Engineer: A phenylalanine sits in a loop among the many charged side chains of this site, on a STAS domain-containing protein from Dietzia.

The target is: MKHSLHVLIRVGSHPGPVRVEAEGCLTAASATDLIRIIDHGARLDGCSRVWVDLFSLDHMDLSGVAALKDHARRHQAVAPHLPRLEIFAPTMPRPCDAAVCVHPFAGTDFSVAAVTR

The starting antibody Fv is: VH: EVQLQESGPSLVKPSQTLSLTCSVTGDSITNHSWSWIRKFPGNKLEYMGYIYFDGDTVYHPSLKSRISITRDTSKNQHYLQLSSVTTEDTATYYCANKKGKYWGEGTLVTVSA VL: DIVLTQSPATLSVTPGDSVSLSCRASQSVSSRLHWYQQKSHESPRLLIKYASTSESGIPSRFSGSGSGTDFTLSINSVETEDFGMYFCQQSLVDPLTFGGGTKLEIK

Structure prediction before any mutation:
């Protein structure tokens, strides 16, 4: 099994929130990629806030989650003119234990899709 | 270990509302997004819709006027309601998590007079 | 809606053969294409996610490839327990959609 991160940025047809849906594995390494994608989402035309949805992840390391929370805090402090970042995570994350997760990180991909309601 | 089980009537009359329950054990339903999928005679699958962890829903456009997906976190259950059924709604109905890892056993619902 | 066209509709093989199943999307789904197996009287079982990533517990003889519009599920040395239906499913554009399926049957 490969450790990978798959991200979908869902944008509406009107000004409003952008949902960044993460799937796969969140580690310290993949968190760097996810942060870059979150920042891209925050700069999309019409974005009023960014909802980072972590509920579809397979695995979630404490270091990866900490990196995201630190980024959101710094983002609000350093770039208050950009949309606010809100992180939504399950209450009991399932870490990627090094003893169980032996495959190297295979990379990150992302896509942007329009929201149809 | 996460397990899903559908329950509800196996026979529904035309024009009635089909109501199904998905009971989840092994994890909280608030930790997942949940889907309803049906399989028609002839092995055609339809993704009916799903409900996000925050309660927001997405429905197949052909069903949007008749479908409701809801949940009750205190019972650890999510639900499908499909109103105004016809014989064309005869299918095996599955609940699943949105990622497709966990599936119920499926329940055959026949719509017949 | 994104239409997923699977071919062939039926594939008759002898155990030990290697086979490939095709799924074509009416527009790009990037890598958000997943493969399921469904045997008679069973629920669908996720085999491959994101075109090429095996789900936990799936035998290594199953592999997936492709991106965009053209995707392939490969089964190296088919075993008797592999016979049944195979479906592709896309998760990029709502409504989420399944392909029409390929039936893998014993020759």
């Amino acid at each position: 099994m490969k450790h990978s991160l798959h991200v979908l940025i869902r944008v509406g047809s009107h000004p409003g929130p952008v949902r960044v849906e993460a799937e796969g594995c969140l580690t310290a390494a993949s968190a760097t990629d996810l942060i870059r994608i979150i920042d891209h989402g925050a700069r999309l035309d019409g974005c009023s806030r960014v909802w980072v949805d972590l509920f579809s992840l397979d695995h979630m390391d404490l270091s990866g989650v900490a990196a995201l929370k630190d980024h959101a805090r710094r983002h609000q402090a350093v770039a208050p003119h950009l949309p606010r970042l809100e992180i939504f995570a399950p209450t009991m994350p399932r870490p990627c234990d090094a003893a169980v997760c032996v495959h190297p990180f295979a990379g990150t991909d992302f896509s942007v899709a329009a929201v149809t309601r | 270990e996460v397990q899903l089980q559908e329950s509800g009537p196996s026979l529904v009359k035309p024009s009635q509302t089909l109501s199904l329950t998905c009971s989840v054990t092994g994890d909280s339903i608030t930790n997942h997004s949940w889907s309803w999928i049906r399989k028609f005679p002839g092995n055609k699958l339809e993704y009916m819709g799903y409900i996000y962890f925050d309660g927001d829903t997405v429905y197949h456009p052909s069903l949007k006027s008749r479908i409701s997906i809801t949940r009750d976190t205190s019972k650890n259950q999510h639900y499908l309601q499909l109103s105004s059924v016809t014989t064309e709604d005869t299918a095996t109905y599955y609940c699943a998590n949105k990622k497709g890892k966990y599936w119920g056993e499926g329940t055959l619902v026949t719509v017949s007079a | 809606d994104i239409v997923l066209t699977q071919s062939p509709a039926t594939l008759s093989v002898t155990p030990g053969d290697s086979v490939s199943l095709s799924c074509r999307a009416s527009q790009s789904v990037s890598s958000r294409l997943h493969w399921y197996q469904q045997k008679s009287h069973e629920s669908p079982r996720l085999l491959i996610k994101y075109a090429s990533t095996s789900e936990s517990g799936i035998p290594s003889r199953f592999s997936g490839s492709g991106s965009g519009t053209d995707f392939t599920l490969s089964i190296n040395s088919v075993e008797t327990e592999d016979f049944g239906m195979y479906f592709c499913q896309q998760s990029l554009v709502d409504p989420l959609t399944f392909g029409g399926g390929t039936k893998l049957e014993i020759k």

Analyst: All structures and outcomes here come from computation, not experiment. Numbering is sequential along each chain. Binder residues are marked VH or VL, and the rest are the target's.

Engineer: The first round makes VH Y52D, VH F53Y and VL L92Q. In CDR-H2, the tyrosine touches target R10, R19 and E21, and the phenylalanine rests against D53, F55 and F88. The leucine only grazes the target.

Analyst: The set is predicted to be damaging. VH Y53 and VL Q92 gain hydrogen bonds, but the F88 contact goes and VH D52 holds nothing steadily. Lost aromatic packing may outweigh the gains.

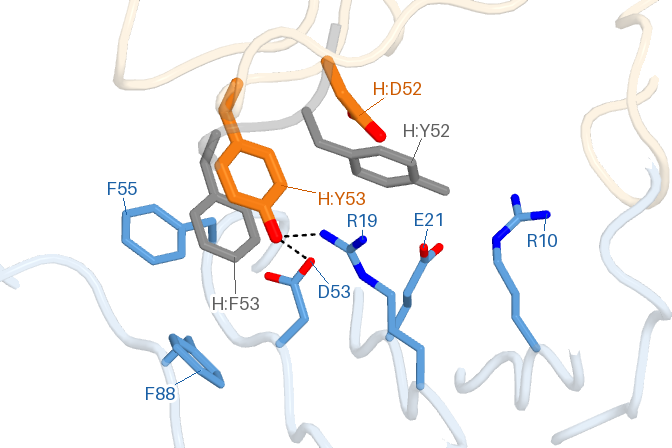
VH F53Y and Y52D near target R10, E21 and F55, with old side chains gray, new ones orange and target residues blue. Only one of the repeated predictions is pictured each time, with dashes for its possible hydrogen bonds; the description keeps to bonds found in a majority of the models.

Engineer: What about VL S30N and D94G? The serine hydrogen-bonds to target S111, and the aspartate pairs with R10.

Analyst: They are predicted to be tolerated, without gain, so the starting sequence remains the working design. Asparagine keeps the bond, and the lost salt bridge appears dispensable.

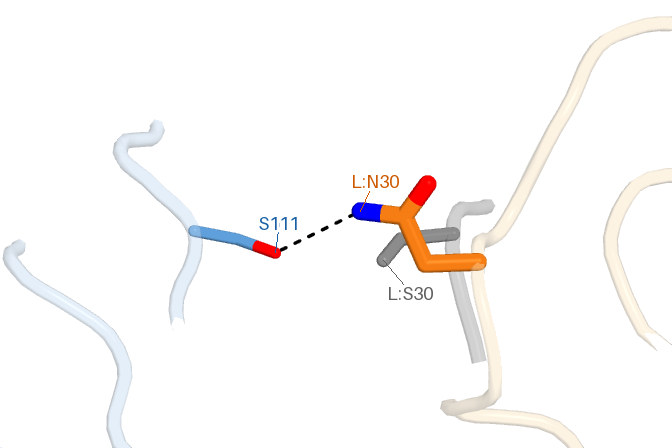
VL S30N beside target S111.

Engineer: And VL R32Y with T53S? The CDR-L1 arginine lies against target L8, while the threonine skims K2 and S4.

Analyst: That is predicted to be damaging. Tyrosine keeps L8 and bonds to the V7 backbone, but hydrogen bonds to D109 and R117 disappear elsewhere, possibly explaining the cost.

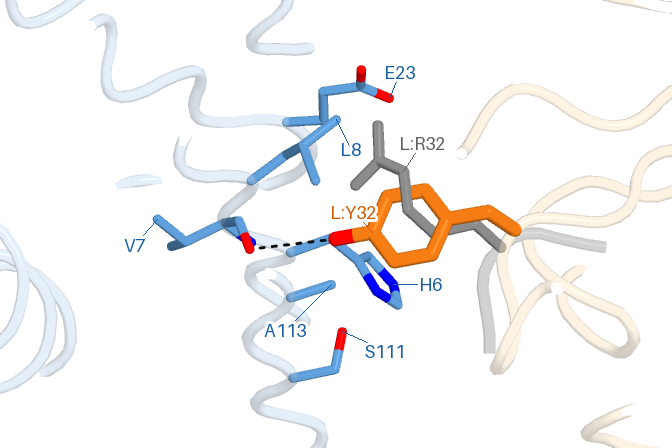
VL R32Y near target V7 and L8.

Engineer: VL T53V and D94S revisit that threonine and the partner of target R10.

Analyst: The pair is predicted to be tolerated, and is not kept. The VL S91 backbone bonds to R10, perhaps offsetting the missing bridge.

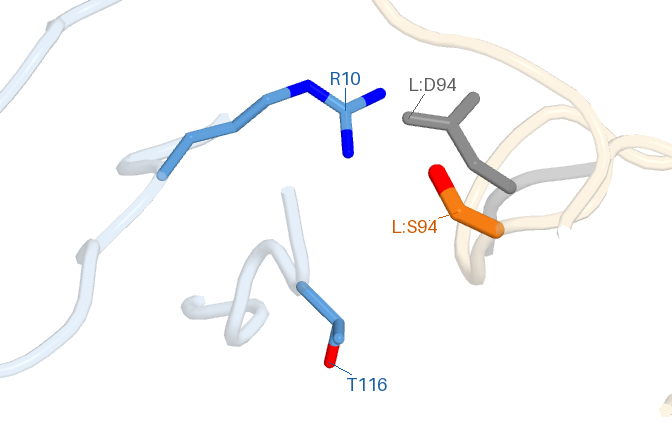
VL D94S near target R10 and T116.

Engineer: VL R32Q and Y50G replace the arginine on target L8 and a CDR-L2 tyrosine that covers H6 and hydrogen-bonds to E23.

Analyst: The predicted effect is severely damaging, and the binder cannot be placed reliably. Glycine removes both ring and hydroxyl, a plausible cause, though neither edit is isolated.

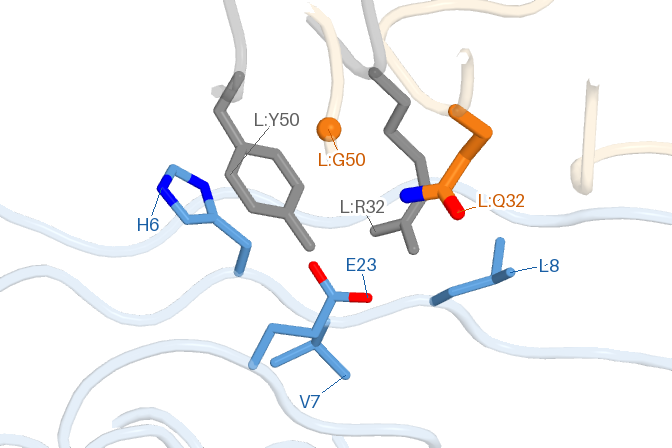
VL R32Q and Y50G with target H6, L8 and E23.

Engineer: How do VH Y50A and D54A fare? This tyrosine brushes target R10, and the aspartate bridges to R19.

Analyst: They are predicted to be damaging. Neither alanine makes a lasting contact, and VH Y52 stops packing against E21. Losing an acid beside the target's arginines probably hurts.

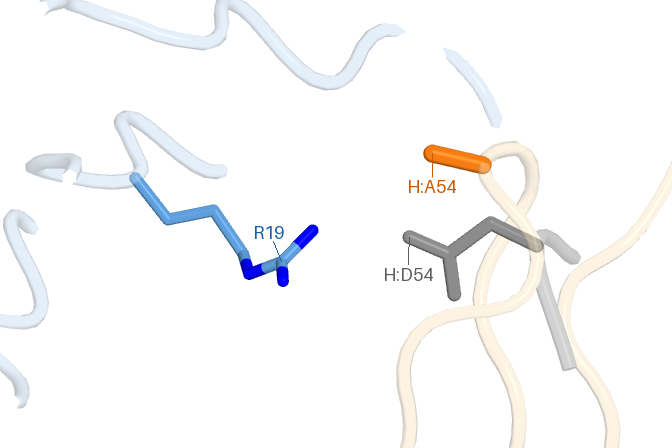
VH D54A beside target R19.

Engineer: Next come VH D27W, VL K49Y and VL S91I. The first two positions form salt bridges with target R94 and D58, respectively, and the serine grazes L8.

Analyst: This round is predicted to be damaging. Tryptophan finds no steady partner, tyrosine hydrogen-bonds to D58, and isoleucine adds little. Giving up two charge pairs is the likely cost.

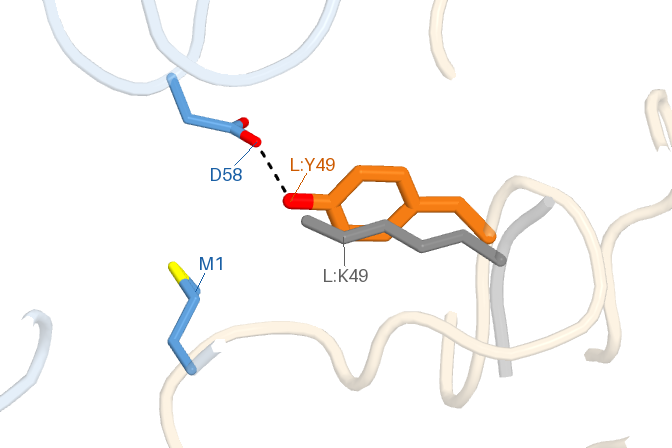
VL K49Y near target M1 and D58.

Engineer: What of VH K99G with VL S31N? The CDR-H3 lysine contacts target S56 and pairs with D58, while the serine bonds to D109.

Analyst: Together they are predicted to be damaging. Glycine loses the lysine's contacts, asparagine switches to S111, and the binder shifts. VH position 99 may need a side chain to seat the loop.

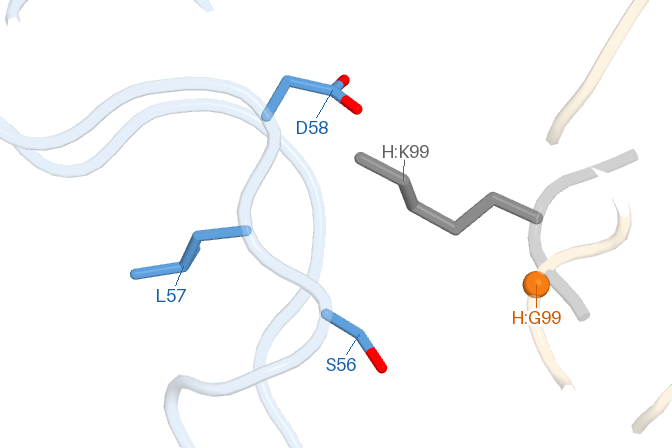
VH K99G near target S56 and D58.

Engineer: VH F53R and K99L change the ring on target D53, F55 and F88, and that same lysine.

Analyst: The pair is predicted to be advantageous and enters the working design. Arginine bridges to D53 while staying against F55, and leucine settles on E23 and S56. VH N31 also reaches F55, and VL S52 bonds to K2. Either the new charge pair or the packing could be responsible.

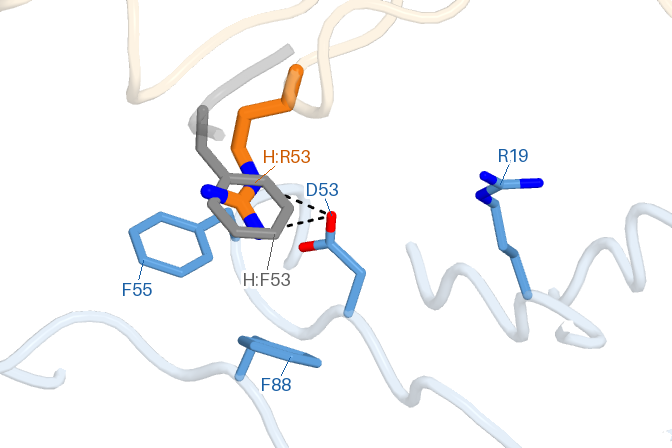
VH F53R among target D53, F55 and F88.

Engineer: From there, VH N31Q and L99T alter the CDR-H1 contact with target F55 and the leucine on E23 and S56.

Analyst: That combination is predicted to be damaging. Glutamine stays on F55, but the shorter threonine scarcely reaches its neighbours, suggesting looser packing in this setting.

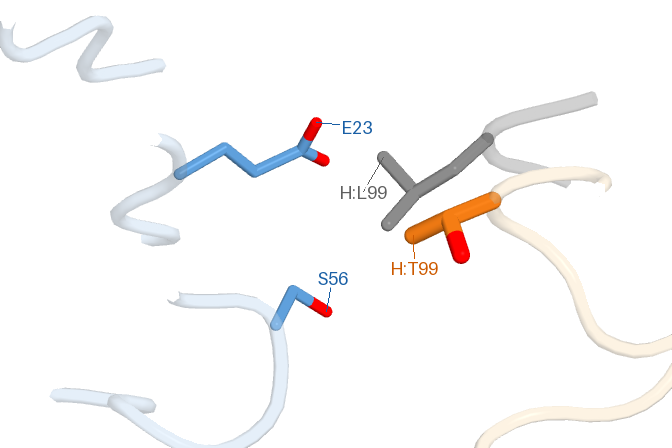
VH L99T near target E23 and S56.

Engineer: Consider VH N31L, VH Y52D and VL S52D. The asparagine touches target F55, the tyrosine R10 and E21, and the serine K2.

Analyst: They are predicted to be severely damaging. Yet leucine keeps F55, and the aspartates bridge to R117 and K2. The contacts hardly explain so large a drop, though an acid near E21 may be unwelcome.

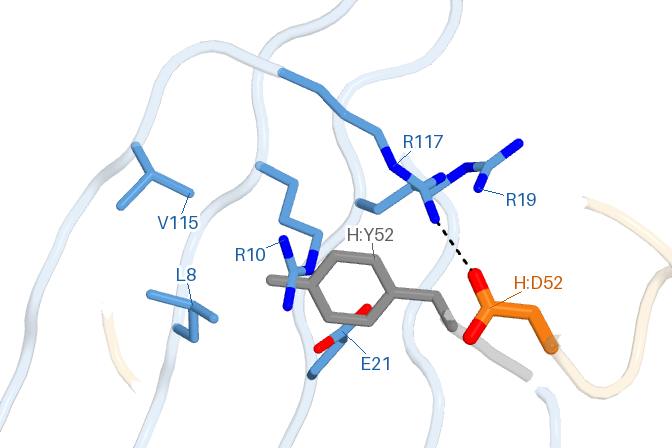
VH Y52D among target R10, E21 and R117.

Engineer: And VH D54A with VL R32Q? The aspartate now pairs with target R10 and R19, and the arginine contacts V7 and L8.

Analyst: Severely damaging, by prediction, with no dependable binding arrangement. Weakening the hold of both chains at once may be too much.

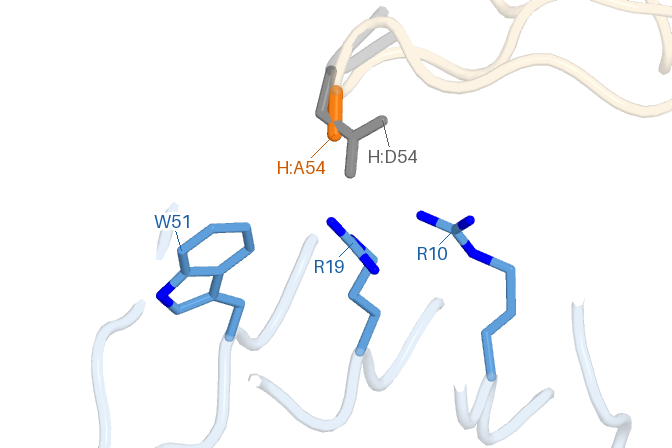
VH D54A, laid onto the earlier design's pose, near target R10 and R19.

Engineer: VH S33L, R53P and V58I replace a serine without steady contacts, the arginine on target D53 and F55, and a valine grazing V115.

Analyst: The trio is predicted to be heavily damaging. Leucine and proline both meet F55, and isoleucine meets R117, but the D53 contact is gone. Proline might also distort CDR-H2.

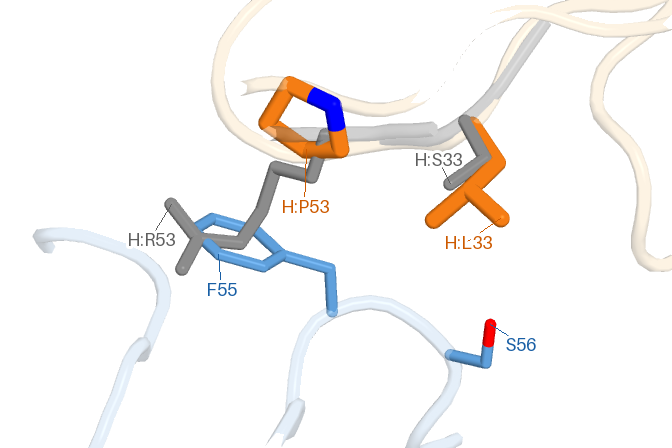
VH R53P and S33L near target F55 and S56, with the old binder laid onto the new pose.

Engineer: What about VH Y52K and VL R32W, at the contacts with target R10 and E21 and with V7 and L8?

Analyst: These are predicted to be severely damaging. Tryptophan spreads across H6 to L8 and S111 to A113, but lysine lands near the positive R19, and the binder moves, shedding hydrogen bonds. Repulsion, bulk or both may displace it.

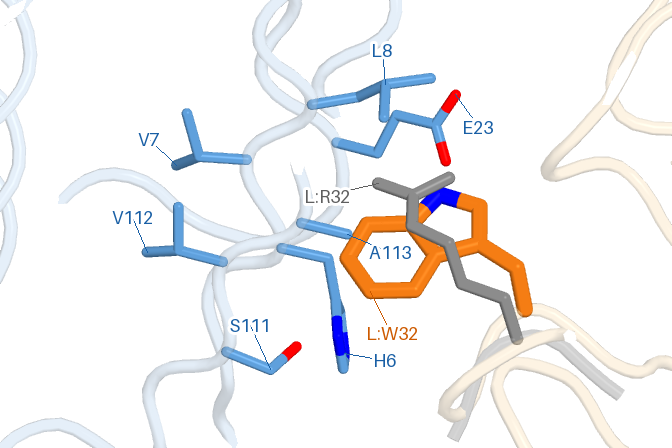
VL R32W among target H6, L8, S111 and A113.

Engineer: VH Y52A changes the same tyrosine, alongside VL L92D at the fringe of target S111 and A113.

Analyst: This is predicted to be tolerated, leaving the working design as it is. Both new residues make only glancing contact. The ring thus seems dispensable here, so charge may explain the earlier VH Y52 results better than lost packing does.

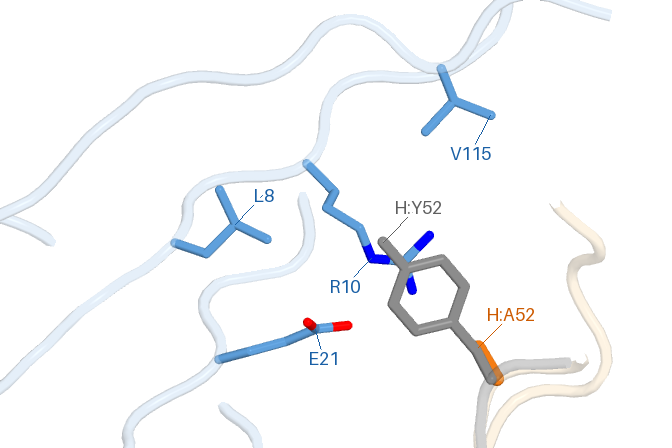
VH Y52A near target R10 and E21.

Engineer: Then VH Y52R and VL Y50S replace the tyrosines on target R10 and E21 and on H6 and E23.

Analyst: The round is predicted to be severely damaging, and no trustworthy complex emerges. Arginine could repel R10, while serine probably cannot replace the VL ring.

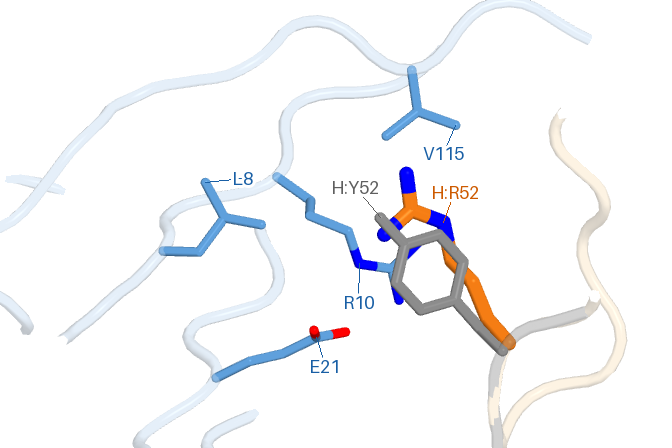
VH Y52R, laid onto the earlier design's pose, near target R10 and E21.

Engineer: How about VH N31Q, R53F and V58W? The asparagine touches target F55, the arginine D53 and F55, and the valine just reaches V115.

Analyst: They are predicted to be advantageous, and all three carry forward. VH Q31 hydrogen-bonds to T91 and, through its backbone, R94. The restored phenylalanine covers D53, F55 and F88, tryptophan brushes T116, and VL R32 gains a bridge to E23. Glutamine's reach may help, but it made no such bonds in its earlier setting.

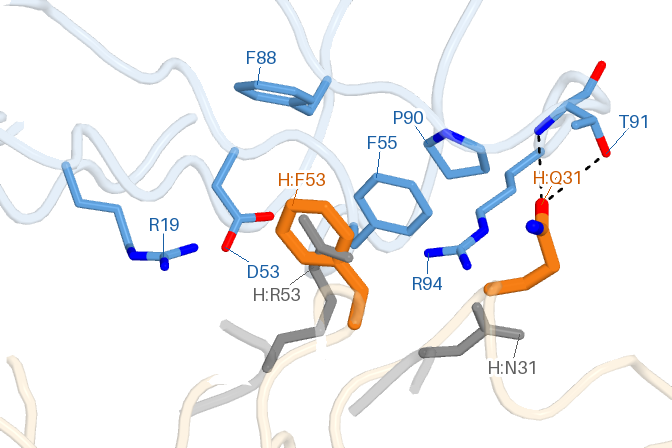
VH R53F and N31Q with target F55, F88, T91 and R94.

Engineer: VH Y50P and L99T replace a tyrosine now bonded to target R10 and the leucine on E23 and S56.

Analyst: This pair is predicted to be advantageous and joins the working design. Proline has no steady contact, threonine rests on E23, and VH H32 bonds to R94. Several other hydrogen bonds vanish, so the contacts do not readily explain the gain.

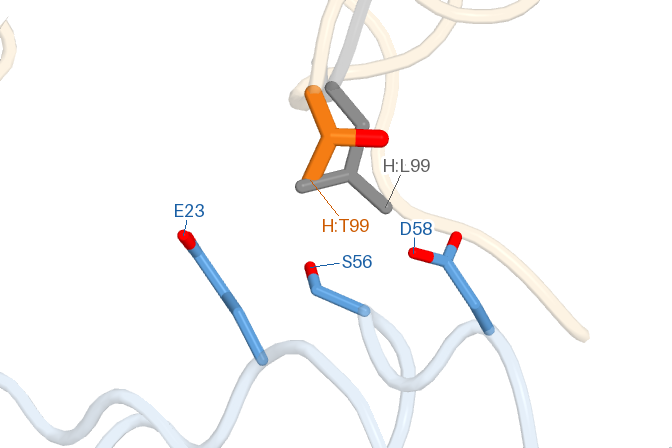
VH L99T near target E23, S56 and D58.

Engineer: Which design is best overall?

Analyst: That last one, predicted to be far better than the start. It carries VH N31Q, Y50P, V58W and K99T, with VL unchanged: VH: EVQLQESGPSLVKPSQTLSLTCSVTGDSITQHSWSWIRKFPGNKLEYMGPIYFDGDTWYHPSLKSRISITRDTSKNQHYLQLSSVTTEDTATYYCANKTGKYWGEGTLVTVSA VL: DIVLTQSPATLSVTPGDSVSLSCRASQSVSSRLHWYQQKSHESPRLLIKYASTSESGIPSRFSGSGSGTDFTLSINSVETEDFGMYFCQQSLVDPLTFGGGTKLEIK

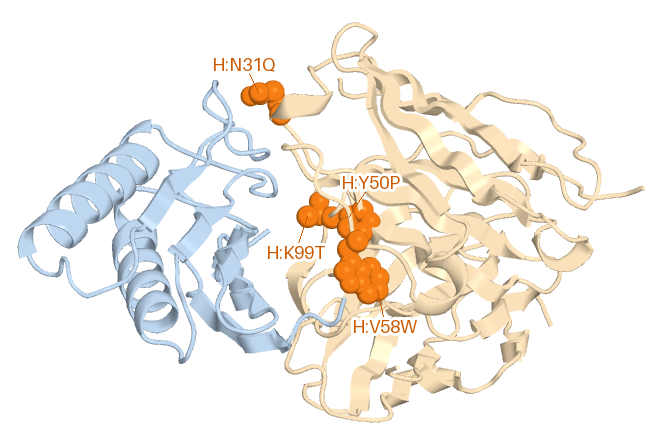
The final complex, with the target pale blue, the binder pale orange and side chains that differ from the start as orange spheres.

Engineer: So what does this target want?

Analyst: The predictions favor phenylalanine or arginine at VH 53 against target D53 and F55, a hydrogen-bonding glutamine at VH 31 toward T91, and leucine or threonine at VH 99 against E23, depending on the neighbouring edits. They favor keeping VL Y50 and VL R32 over H6, L8 and E23, VL K49 opposite D58, and CDR-H2 acids facing R19 and R117. The VL D94 bridge looks optional.

They disfavor either charge at VH 52, proline at VH 53, glycine at VH 99 and small residues at VL 50. Because every round combines edits, each of these preferences is an inference.